# Side-chain swaps in a minibinder against MJ1304

The target was the putative toxin MJ1304 from Methanocaldococcus jannaschii.

Target sequence: MEDSGFNIKYAKLFIKRAEEDLEVAKVLLKTNHYPDSVYHSQQCVEKAVKAVLILNGIIFRRHVVSGVFRNVIYEMKIEDSWKEKLLNLIPKIESLEEHWVMPRYPEPYFGELWNPLEEYTKEDAEECLKDAENVLEVIKDFLKEKYGLKQI

Starting binder sequence: MRLEELKRLSPEEQERVMRETVRRLERFAEETGLRKAFKRFVNFKLRALRNSIPTISAEVFIEQARLLDEMIRTRRQRRLSRQQ

The two are predicted to dock like this:
Amino acid sequence: MEDSGFNIKYAKLFIKRAEEDLEVAKVLLKTNHYPDSVYHSQQCVEKAVKAVLILNGIIFRRHVVSGVFRNVIYEMKIEDSWKEKLLNLIPKIESLEEHWVMPRYPEPYFGELWNPLEEYTKEDAEECLKDAENVLEVIKDFLKEKYGLKQI
Amino acid sequence: MRLEELKRLSPEEQERVMRETVRRLERFAEETGLRKAFKRFVNFKLRALRNSIPTISAEVFIEQARLLDEMIRTRRQRRLSRQQ
Repeated sequence: MEDSGFNIKYAKLFIKRAEEDLEVAKVLLKTNHYPDSVYHSQQCVEKAVKAVLILNGIIFRRHVVSGVFRNVIYEMKIEDSWKEKLLNLIPKIESLEEHWVMPRYPEPYFGELWNPLEEYTKEDAEECLKDAENVLEVIKDFLKEKYGLKQI
Repeated sequence: MRLEELKRLSPEEQERVMRETVRRLERFAEETGLRKAFKRFVNFKLRALRNSIPTISAEVFIEQARLLDEMIRTRRQRRLSRQQ
């Protein structure tokens, strides 16, 4: 696992993609596209977590990342204060994981239709965006301090 | 409730048990502290499932009730981690 330069580059790209998702989520919120904004907030968080996984030697191809993230945090050789900060993100990550499908597709169920355009509100999008901003900021700070990532 | 137990009940009793099951799931969803959008999604499904009674078969009902229970149960960690 000692091509750390490659994994650093790979993780940096995931962070850059996460930043793009966050900015897209902001634009979509401002233009009243709430389900789409929620989706990109979820994508931001998924990619930010995956950057941490990459730097710990894990290529994880699923959309639900909170379980593996928790396990990696417990195994990392870092001070307890950082473990606590990262573990405190888990409820927000878990909550956002619900939105990789729900905002994108109508869903039939016993003759009724779930319509994301009617169901997602401005409040939902604002809450998701705030959570995604927090998760990304804490993860970026962690990566800068513990992995020396300079340009994130 | 097991499927075979439900199937042995009269149609009137099956309907009563199904409606009770949906009410318990609705209470479970409310008490679990689901986020607003996901709570609306779960409530959408619970409402649709309730509206399918009495025409829904016992087999389909039990499977769907178990799936919804698991959906809520997976997220109950947030309620258990809260003070209050």

Every structure and every effect on binding described here was computed rather than measured.

## 1. Positions 36, 41, 51 and 82

The first variant gave the binder glycine in place of Lys36, tyrosine in place of Phe41, lysine in place of Asn51 and alanine in place of Arg82. On the target, Lys36 had grazed Asp124, Phe41 had rested against Met102, Glu107 and Trp114, and Asn51 had hydrogen-bonded to Glu112. Arg82 had no steady partner.

In predicted binding, the variant was greatly improved, and it became the baseline. Tyr41 kept the ring's packing and added a hydrogen bond to target Glu107, Lys51 formed a salt bridge with target Glu112, and Ala82 settled against target Pro91. Beside Gly36, the binder's Ala37 backbone bonded to target Asp124, while Arg35 let go of target Ser95 and Asp131. Better pairing with an acidic surface probably helped, though no single swap could be credited.

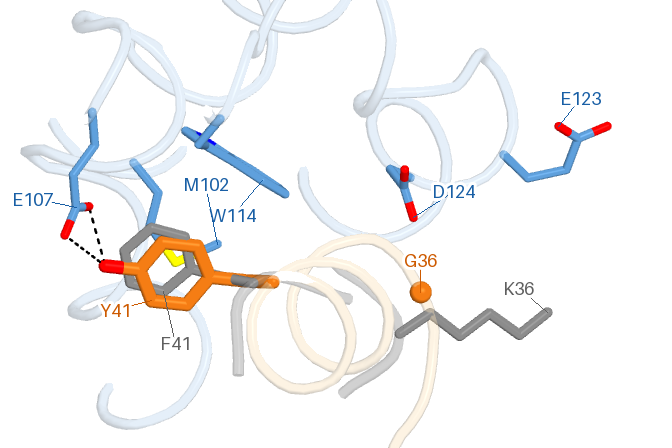
Tyrosine in place of Phe41 and glycine in place of Lys36, with old side chains gray, new ones orange, and target residues including Glu107 and Asp124 blue. Throughout, dashed lines are the polar contacts of just the one model drawn; the text counts only contacts that most of the models share.

## 2. Positions 35, 52, 68 and 75

Next came threonine in place of Arg35, asparagine in place of Ser52, phenylalanine in place of Leu68 and tyrosine in place of Arg75. The arginines had formed salt bridges with target Glu127 and Glu98, respectively. Ser52 had lain against target Phe110, and Leu68 had brushed target Tyr109.

The modelled grip loosened, so the baseline stood. Asn52 bonded to the backbone of target Phe110 and Phe68 leaned on target Tyr109, but both salt bridges disappeared. The additions apparently did not offset whatever the set cost.

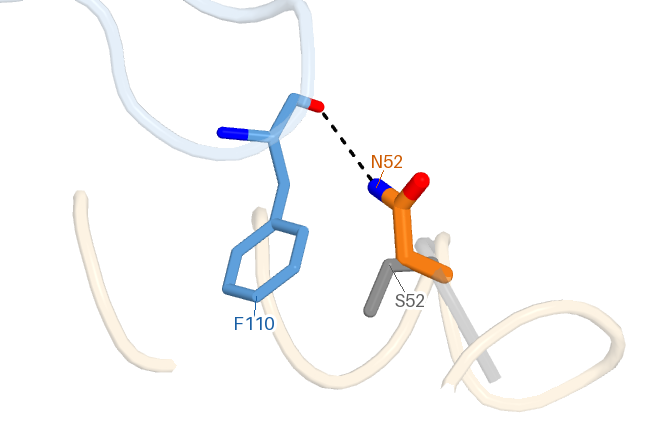
Asparagine in place of Ser52, beside target Phe110.

## 3. Positions 38, 41, 45 and 64

This variant had serine in place of Phe38, phenylalanine in place of Tyr41, leucine in place of Lys45 and methionine in place of Gln64. Phe38 had covered target Glu98. Besides packing, Tyr41 and Lys45 had held target Glu107 by a hydrogen bond and a salt bridge, and Gln64 had hydrogen-bonded to target Tyr109.

What the swaps did, basically, was sharply reduce predicted binding, and they were dropped. Ser38 bonded to target Glu98 and the other three still packed, but their polar links were gone. Leaving the target's Glu107 carboxylate without those partners was plausibly expensive.

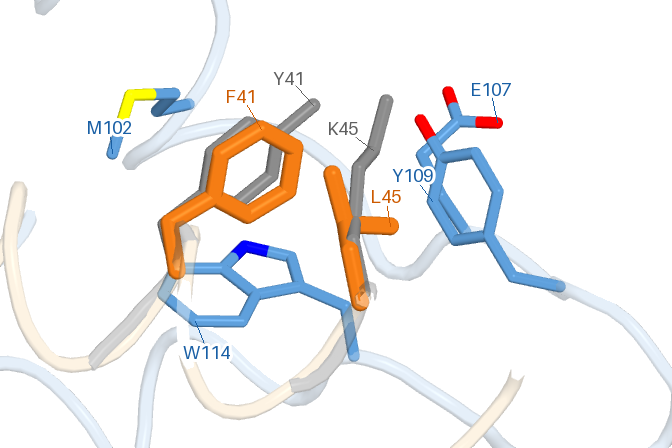
Phenylalanine in place of Tyr41 and leucine in place of Lys45, with target Met102, Glu107, Tyr109 and Trp114.

## 4. Positions 38 and 52

Two side chains on the binder's third helix shrank, with valine in place of Phe38 and alanine in place of Ser52. The originals had touched target Glu98 and Phe110, respectively.

The pair was predicted to be favorable and entered the baseline. Both residues kept the same partners, so the contacts did not explain the gain. Valine may have fitted more easily, or alanine may have suited both the helix and the nonpolar ring beside it.

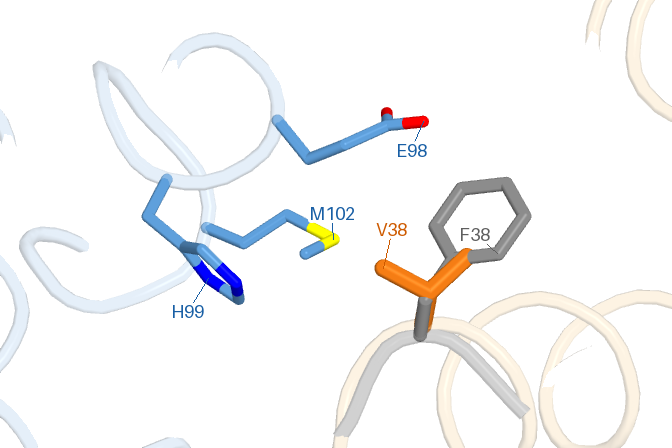
Valine in place of Phe38, near target Glu98, His99 and Met102.

## 5. Position 75

The only swap was methionine in place of Arg75, a fourth-helix residue that had lain against target Glu98 and paired with its charge.

As a result, computed affinity increased slightly, and methionine was carried forward. Met75 hardly reached target Glu98, and binder Val38 also eased away from it, but binder Arg79 took over the salt bridge. That handover may explain why the original charge was dispensable.

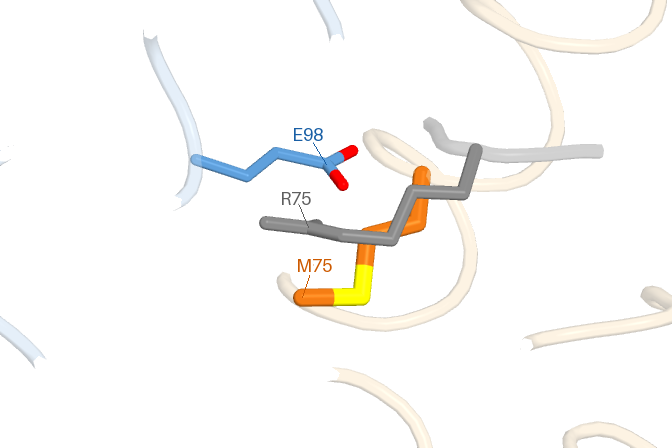
Methionine in place of Arg75, near target Glu98.

## 6. Positions 35 and 40

Here the binder took asparagine in place of Arg35 and serine in place of Arg40. Arg35 had paired with target Glu127, while Arg40 had bridged to target Asp124 and bonded to the backbone of target Glu119.

There was reason to expect binding neither stronger nor weaker, and the baseline was kept. Asn35 only skimmed target Glu127, and Ser40 tucked against target Trp114 and Glu119. These salt bridges seemed to add little, as often happens when water competes for the charges.

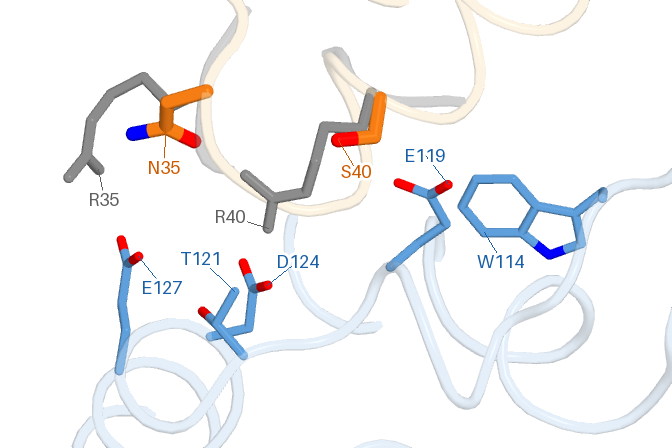
Serine in place of Arg40 and asparagine in place of Arg35, with target Trp114, Glu119, Asp124 and Glu127.

## 7. Position 38

This variant carried histidine in place of Val38, which had sat just within reach of target Glu98, His99 and Met102.

Binding-wise, it was predicted to be impaired, so valine stayed. His38 pressed against all three and target Ser95, adding hydrogen bonds. Meanwhile binder Arg78 gained links to target Glu94 and Glu97, and binder Arg79 lost its bridge to target Glu98. Stripping water from a polar ring and rearranging the nearby charges may have cost more than the new contacts returned.

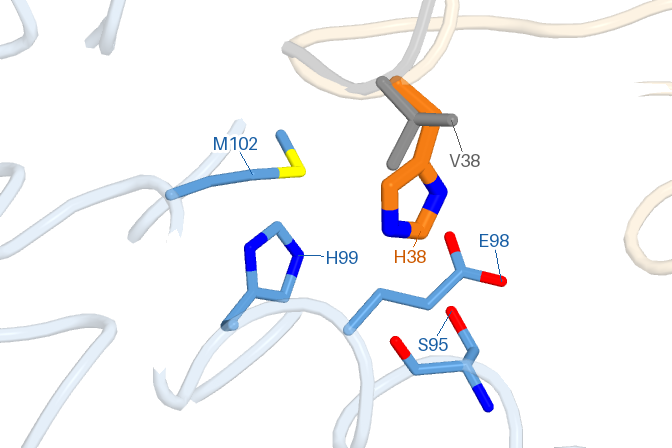
Histidine in place of Val38, among target Ser95, Glu98, His99 and Met102.

## 8. Positions 35, 60, 64 and 82

The swaps were histidine in place of Arg35, phenylalanine in place of Val60, tyrosine in place of Gln64 and valine in place of Ala82. On the target, Arg35 had engaged Glu127, Val60 had met Phe110, Gln64 had spanned Tyr109 and Phe110, and Ala82 had touched Pro91.

The predicted grip slackened, and none was retained. His35 hydrogen-bonded to target Glu127 and Val82 stayed on target Pro91. Phe60, however, found no steady contact, and Tyr64 packed without the hydrogen bond to target Tyr109. The larger rings perhaps fitted poorly against the target's aromatic pair.

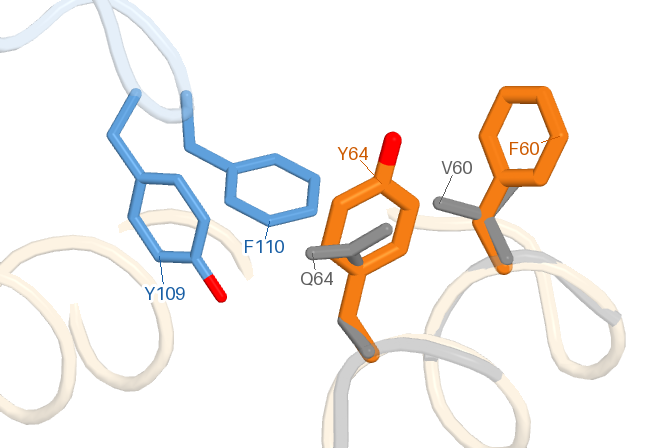
Tyrosine in place of Gln64 and phenylalanine in place of Val60, with target Tyr109 and Phe110.

## 9. Positions 15, 38, 49 and 52

This variant combined arginine in place of Glu15, glycine in place of Val38, phenylalanine in place of Leu49 and histidine in place of Ala52. Glu15 had lacked a steady partner, Val38 had made only glancing contacts, and Leu49 and Ala52 had both rested on target Phe110.

In essence, the swaps cut modelled binding heavily, and the baseline remained. Phe49 and His52 still met target Phe110, the histidine also bonding to its backbone, but binder Arg78 lost its bridge to target Glu98. Crowding around that phenylalanine, or a helix destabilized by glycine, could have been responsible.

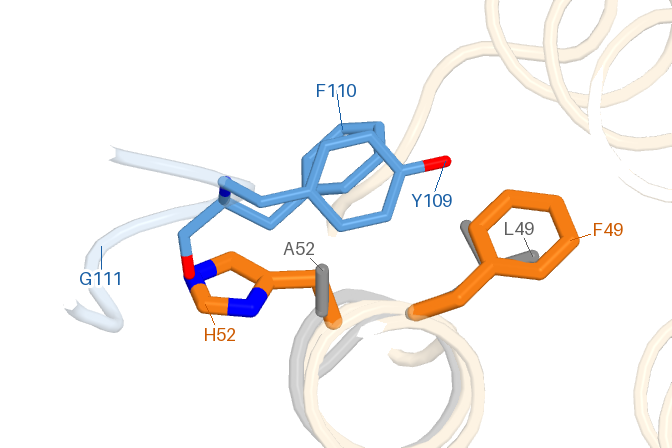
Phenylalanine in place of Leu49 and histidine in place of Ala52, beside target Tyr109, Phe110 and Gly111.

## 10. Positions 45, 52, 55 and 64

The binder received glutamine in place of Lys45, histidine in place of Ala52, serine in place of Thr55 and methionine in place of Gln64. Lys45 had engaged target Glu107 and Tyr109, Ala52 target Phe110, and Gln64 both of those rings. Thr55, in a loop, had no regular partner.

The combination was computed to be strongly unfavorable and was set aside. The binder could not be placed reliably on the target, so no new contacts could be read. Like variant 3, it removed both Lys45 and Gln64, suggesting that at least one mattered.

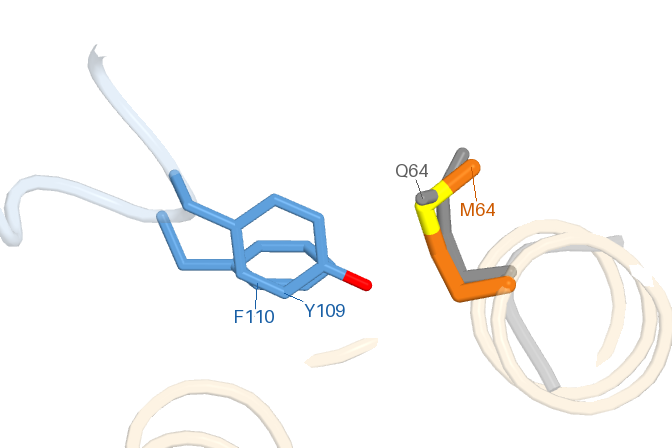
Methionine in place of Gln64, with target Tyr109 and Phe110.

## 11. Positions 35 and 40

This time tyrosine in place of Arg35 accompanied serine in place of Arg40. The arginines had formed salt bridges with target Glu127 and Asp124, respectively.

With these swaps, predicted affinity roughly held, and the baseline did not change. Tyr35 lay against target Glu127 and hydrogen-bonded to it, while Ser40 touched target Trp114 and bonded to target Glu119. Neutral polar residues again seemed able to stand in for both charges.

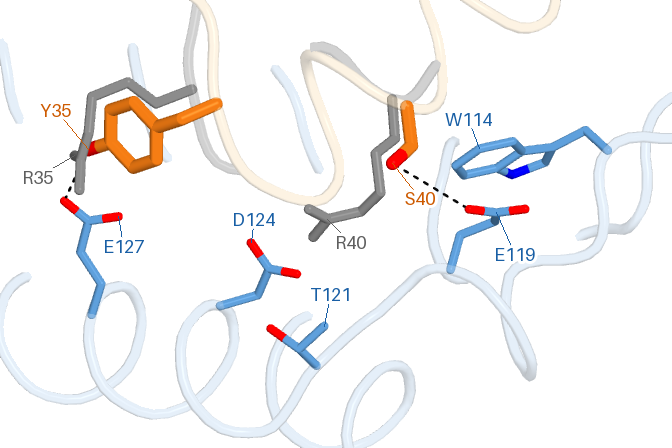
Serine in place of Arg40 and tyrosine in place of Arg35, with target Trp114, Glu119, Asp124 and Glu127.

## 12. Positions 36, 38, 64 and 79

The variant had serine in place of Gly36, methionine in place of Val38, tryptophan in place of Gln64 and lysine in place of Arg79. Gly36 and Val38 had only brushed the target, whereas Gln64 had hydrogen-bonded to target Tyr109 and Arg79 had paired with target Glu98.

Much weaker binding was to be expected, and the set was discarded. Ser36 stayed marginal, Met38 packed against target Glu98, His99 and Met102, and Trp64 covered target Tyr109 and Phe110 without the hydrogen bond. Lys79 found no steady partner, and binder Arg35 and Ala82 lost contacts too. Extra bulk apparently made a poor substitute for well-placed polar groups.

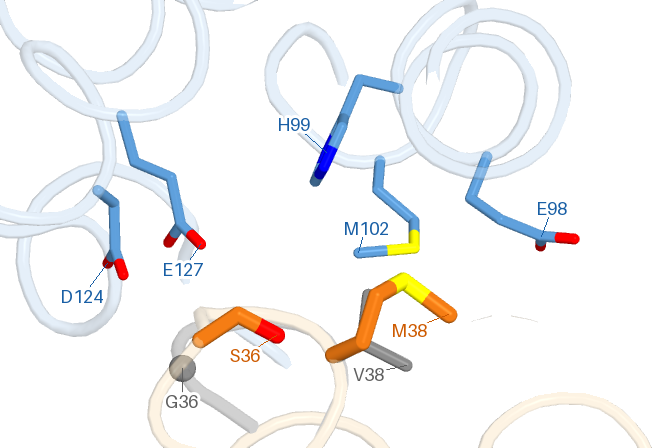
Methionine in place of Val38 and serine in place of Gly36, with target Glu98, His99, Met102, Asp124 and Glu127.

## 13. Positions 49 and 75

Tyrosine in place of Leu49 came with histidine in place of Met75. The leucine had leaned on target Phe110, and the methionine had scarcely met target Glu98.

In modelled binding the variant was impaired, and neither swap was kept. Tyr49 stayed on target Phe110. His75 hydrogen-bonded to target Glu98, but binder Arg78 and Arg79 both lost their salt bridges to it. That was probably a poor trade, although the larger ring at 49 may have contributed.

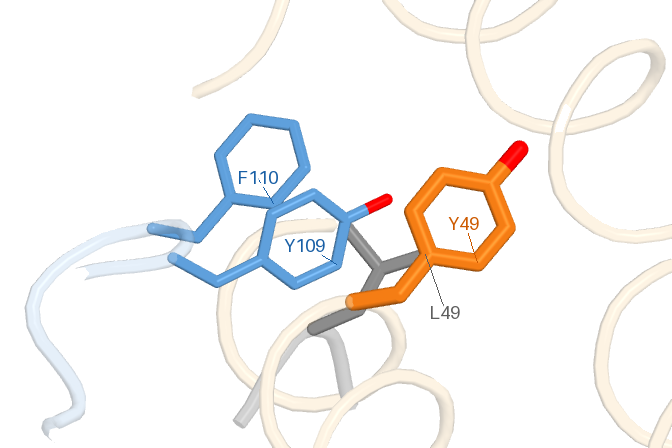
Tyrosine in place of Leu49, beside target Tyr109 and Phe110.

## 14. Position 44

The single swap was isoleucine in place of Phe44, whose ring had nestled among target Tyr109, Glu112, Leu113 and Trp114.

The computed grip loosened, so phenylalanine stayed. Of those target partners Ile44 kept only Trp114, picking up Glu119 instead, and binder Arg78 lost its bridge to target Glu98. A shorter, branched side chain presumably could not span the patch as the flat ring had, despite being hydrophobic.

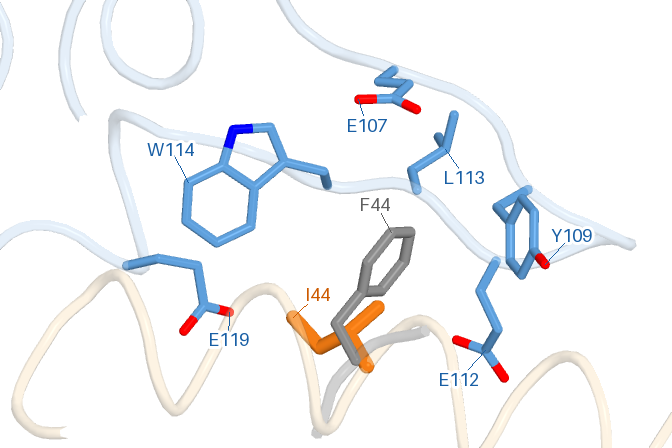
Isoleucine in place of Phe44, among target Tyr109, Glu112, Leu113, Trp114 and Glu119.

## 15. Positions 30, 35, 64 and 68

This variant brought lysine in place of Glu30, serine in place of Arg35, aspartate in place of Gln64 and phenylalanine in place of Leu68. Glu30 had made no lasting contact, and Arg35 had bridged to target Glu127. Gln64 had bonded to target Tyr109, which Leu68 had grazed.

The net effect was to reduce predicted binding, and the baseline stood. Ser35 disengaged, but Asp64 preserved glutamine's contacts and Phe68 packed against target Tyr109. The contacts offered no clear explanation, though aspartate's charge may have been unwelcome near an acidic surface.

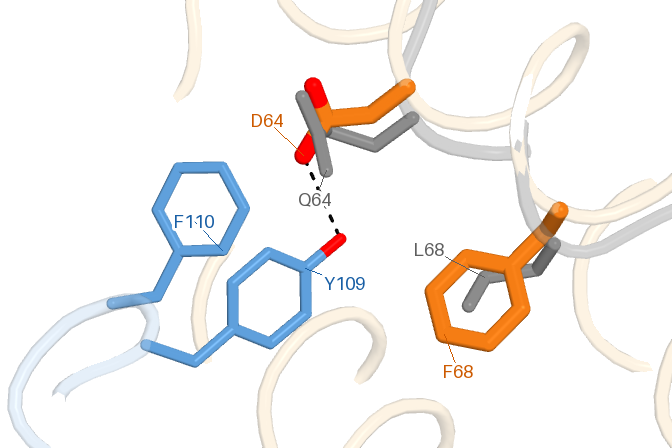
Aspartate in place of Gln64 and phenylalanine in place of Leu68, with target Tyr109 and Phe110.

## 16. Position 75

Tyrosine in place of Met75 was tested alone, at a position that had made only faint contact with target Glu98.

The swap was predicted to be unfavorable, and methionine remained. Tyr75 lay against target Glu98 and hydrogen-bonded to it, while binder Arg79 lost its bridge there and binder Arg78 gained links to target Glu94. Like arginine and histidine at this position, tyrosine seemed to compete with Arg79 for the same glutamate.

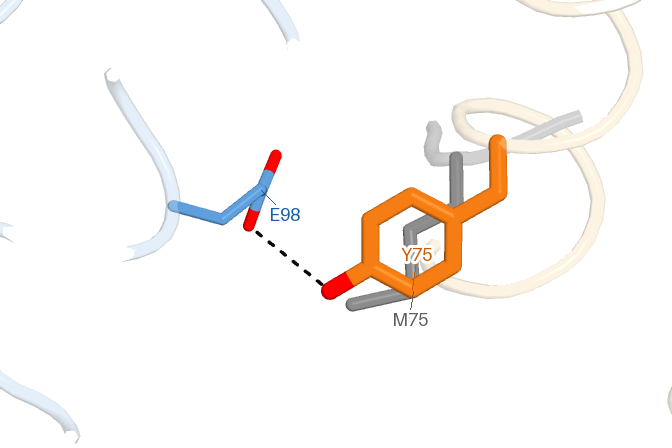
Tyrosine in place of Met75, near target Glu98.

## 17. Positions 41 and 44

The binder took phenylalanine in place of Tyr41 and histidine in place of Phe44. Both old rings had touched target Trp114, with Tyr41 also bonding to target Glu107 and Phe44 reaching target Tyr109.

As a result, modelled affinity decreased, and the pair was not adopted. Phe41 kept target Met102 and Trp114 but lost Glu107, while His44 kept target Glu112, Leu113 and Trp114 but lost Tyr109. The missing hydroxyl, the smaller and more polar ring, or both could account for the decline.

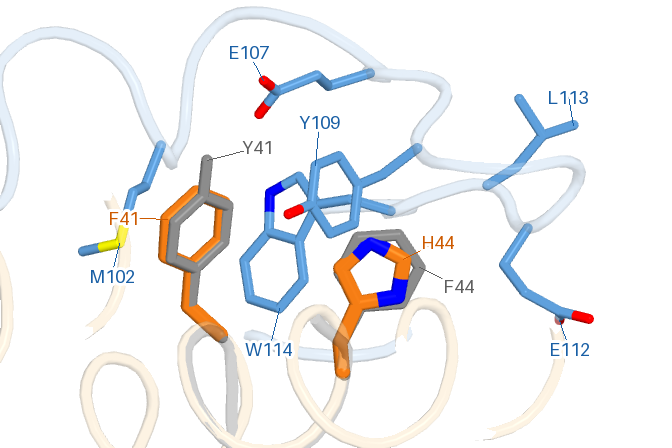
Histidine in place of Phe44 and phenylalanine in place of Tyr41, with target Met102, Glu107, Tyr109, Glu112, Leu113 and Trp114.

## What the predictions favor

The best design was variant 5, which included the swaps of variants 1 and 4. Its interface was modelled with confidence, and it was predicted to bind far better than the starting binder.

Final binder sequence: MRLEELKRLSPEEQERVMRETVRRLERFAEETGLRGAVKRYVNFKLRALRKAIPTISAEVFIEQARLLDEMIRTMRQRRLSAQQ

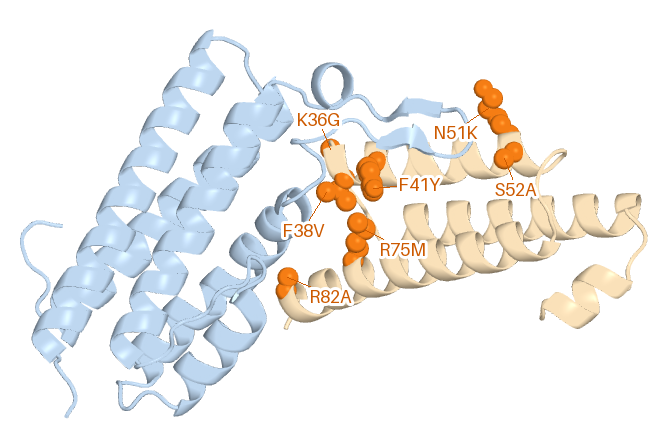
The final complex, with the target pale blue, the binder pale orange and side chains that differ from the start as orange spheres.

The predictions favor a close fit to the target's Tyr109, Phe110 and Trp114, with polar partners for the glutamates nearby. On the binder's third helix, that means phenylalanine at 44, supported by a single swap. Combined swaps point to tyrosine at 41 and lysine at 45 for target Glu107, and lysine at 51 for target Glu112. They also suggest keeping the binder's aliphatic Leu49, Ala52 and Val60 around target Phe110, and glutamine at 64 as a neutral hydrogen-bonding partner for target Tyr109.

Near target Glu98, the models prefer valine at binder position 38 and methionine at 75, leaving the binder's Arg78 and Arg79 to form the salt bridges. Binder positions 35 and 40 can accept some neutral polar residues. The predictions argue against large rings around target Phe110, against removing the partners of target Glu107, and against polar rings at binder positions 38 or 75, where added contacts came with weaker predicted binding.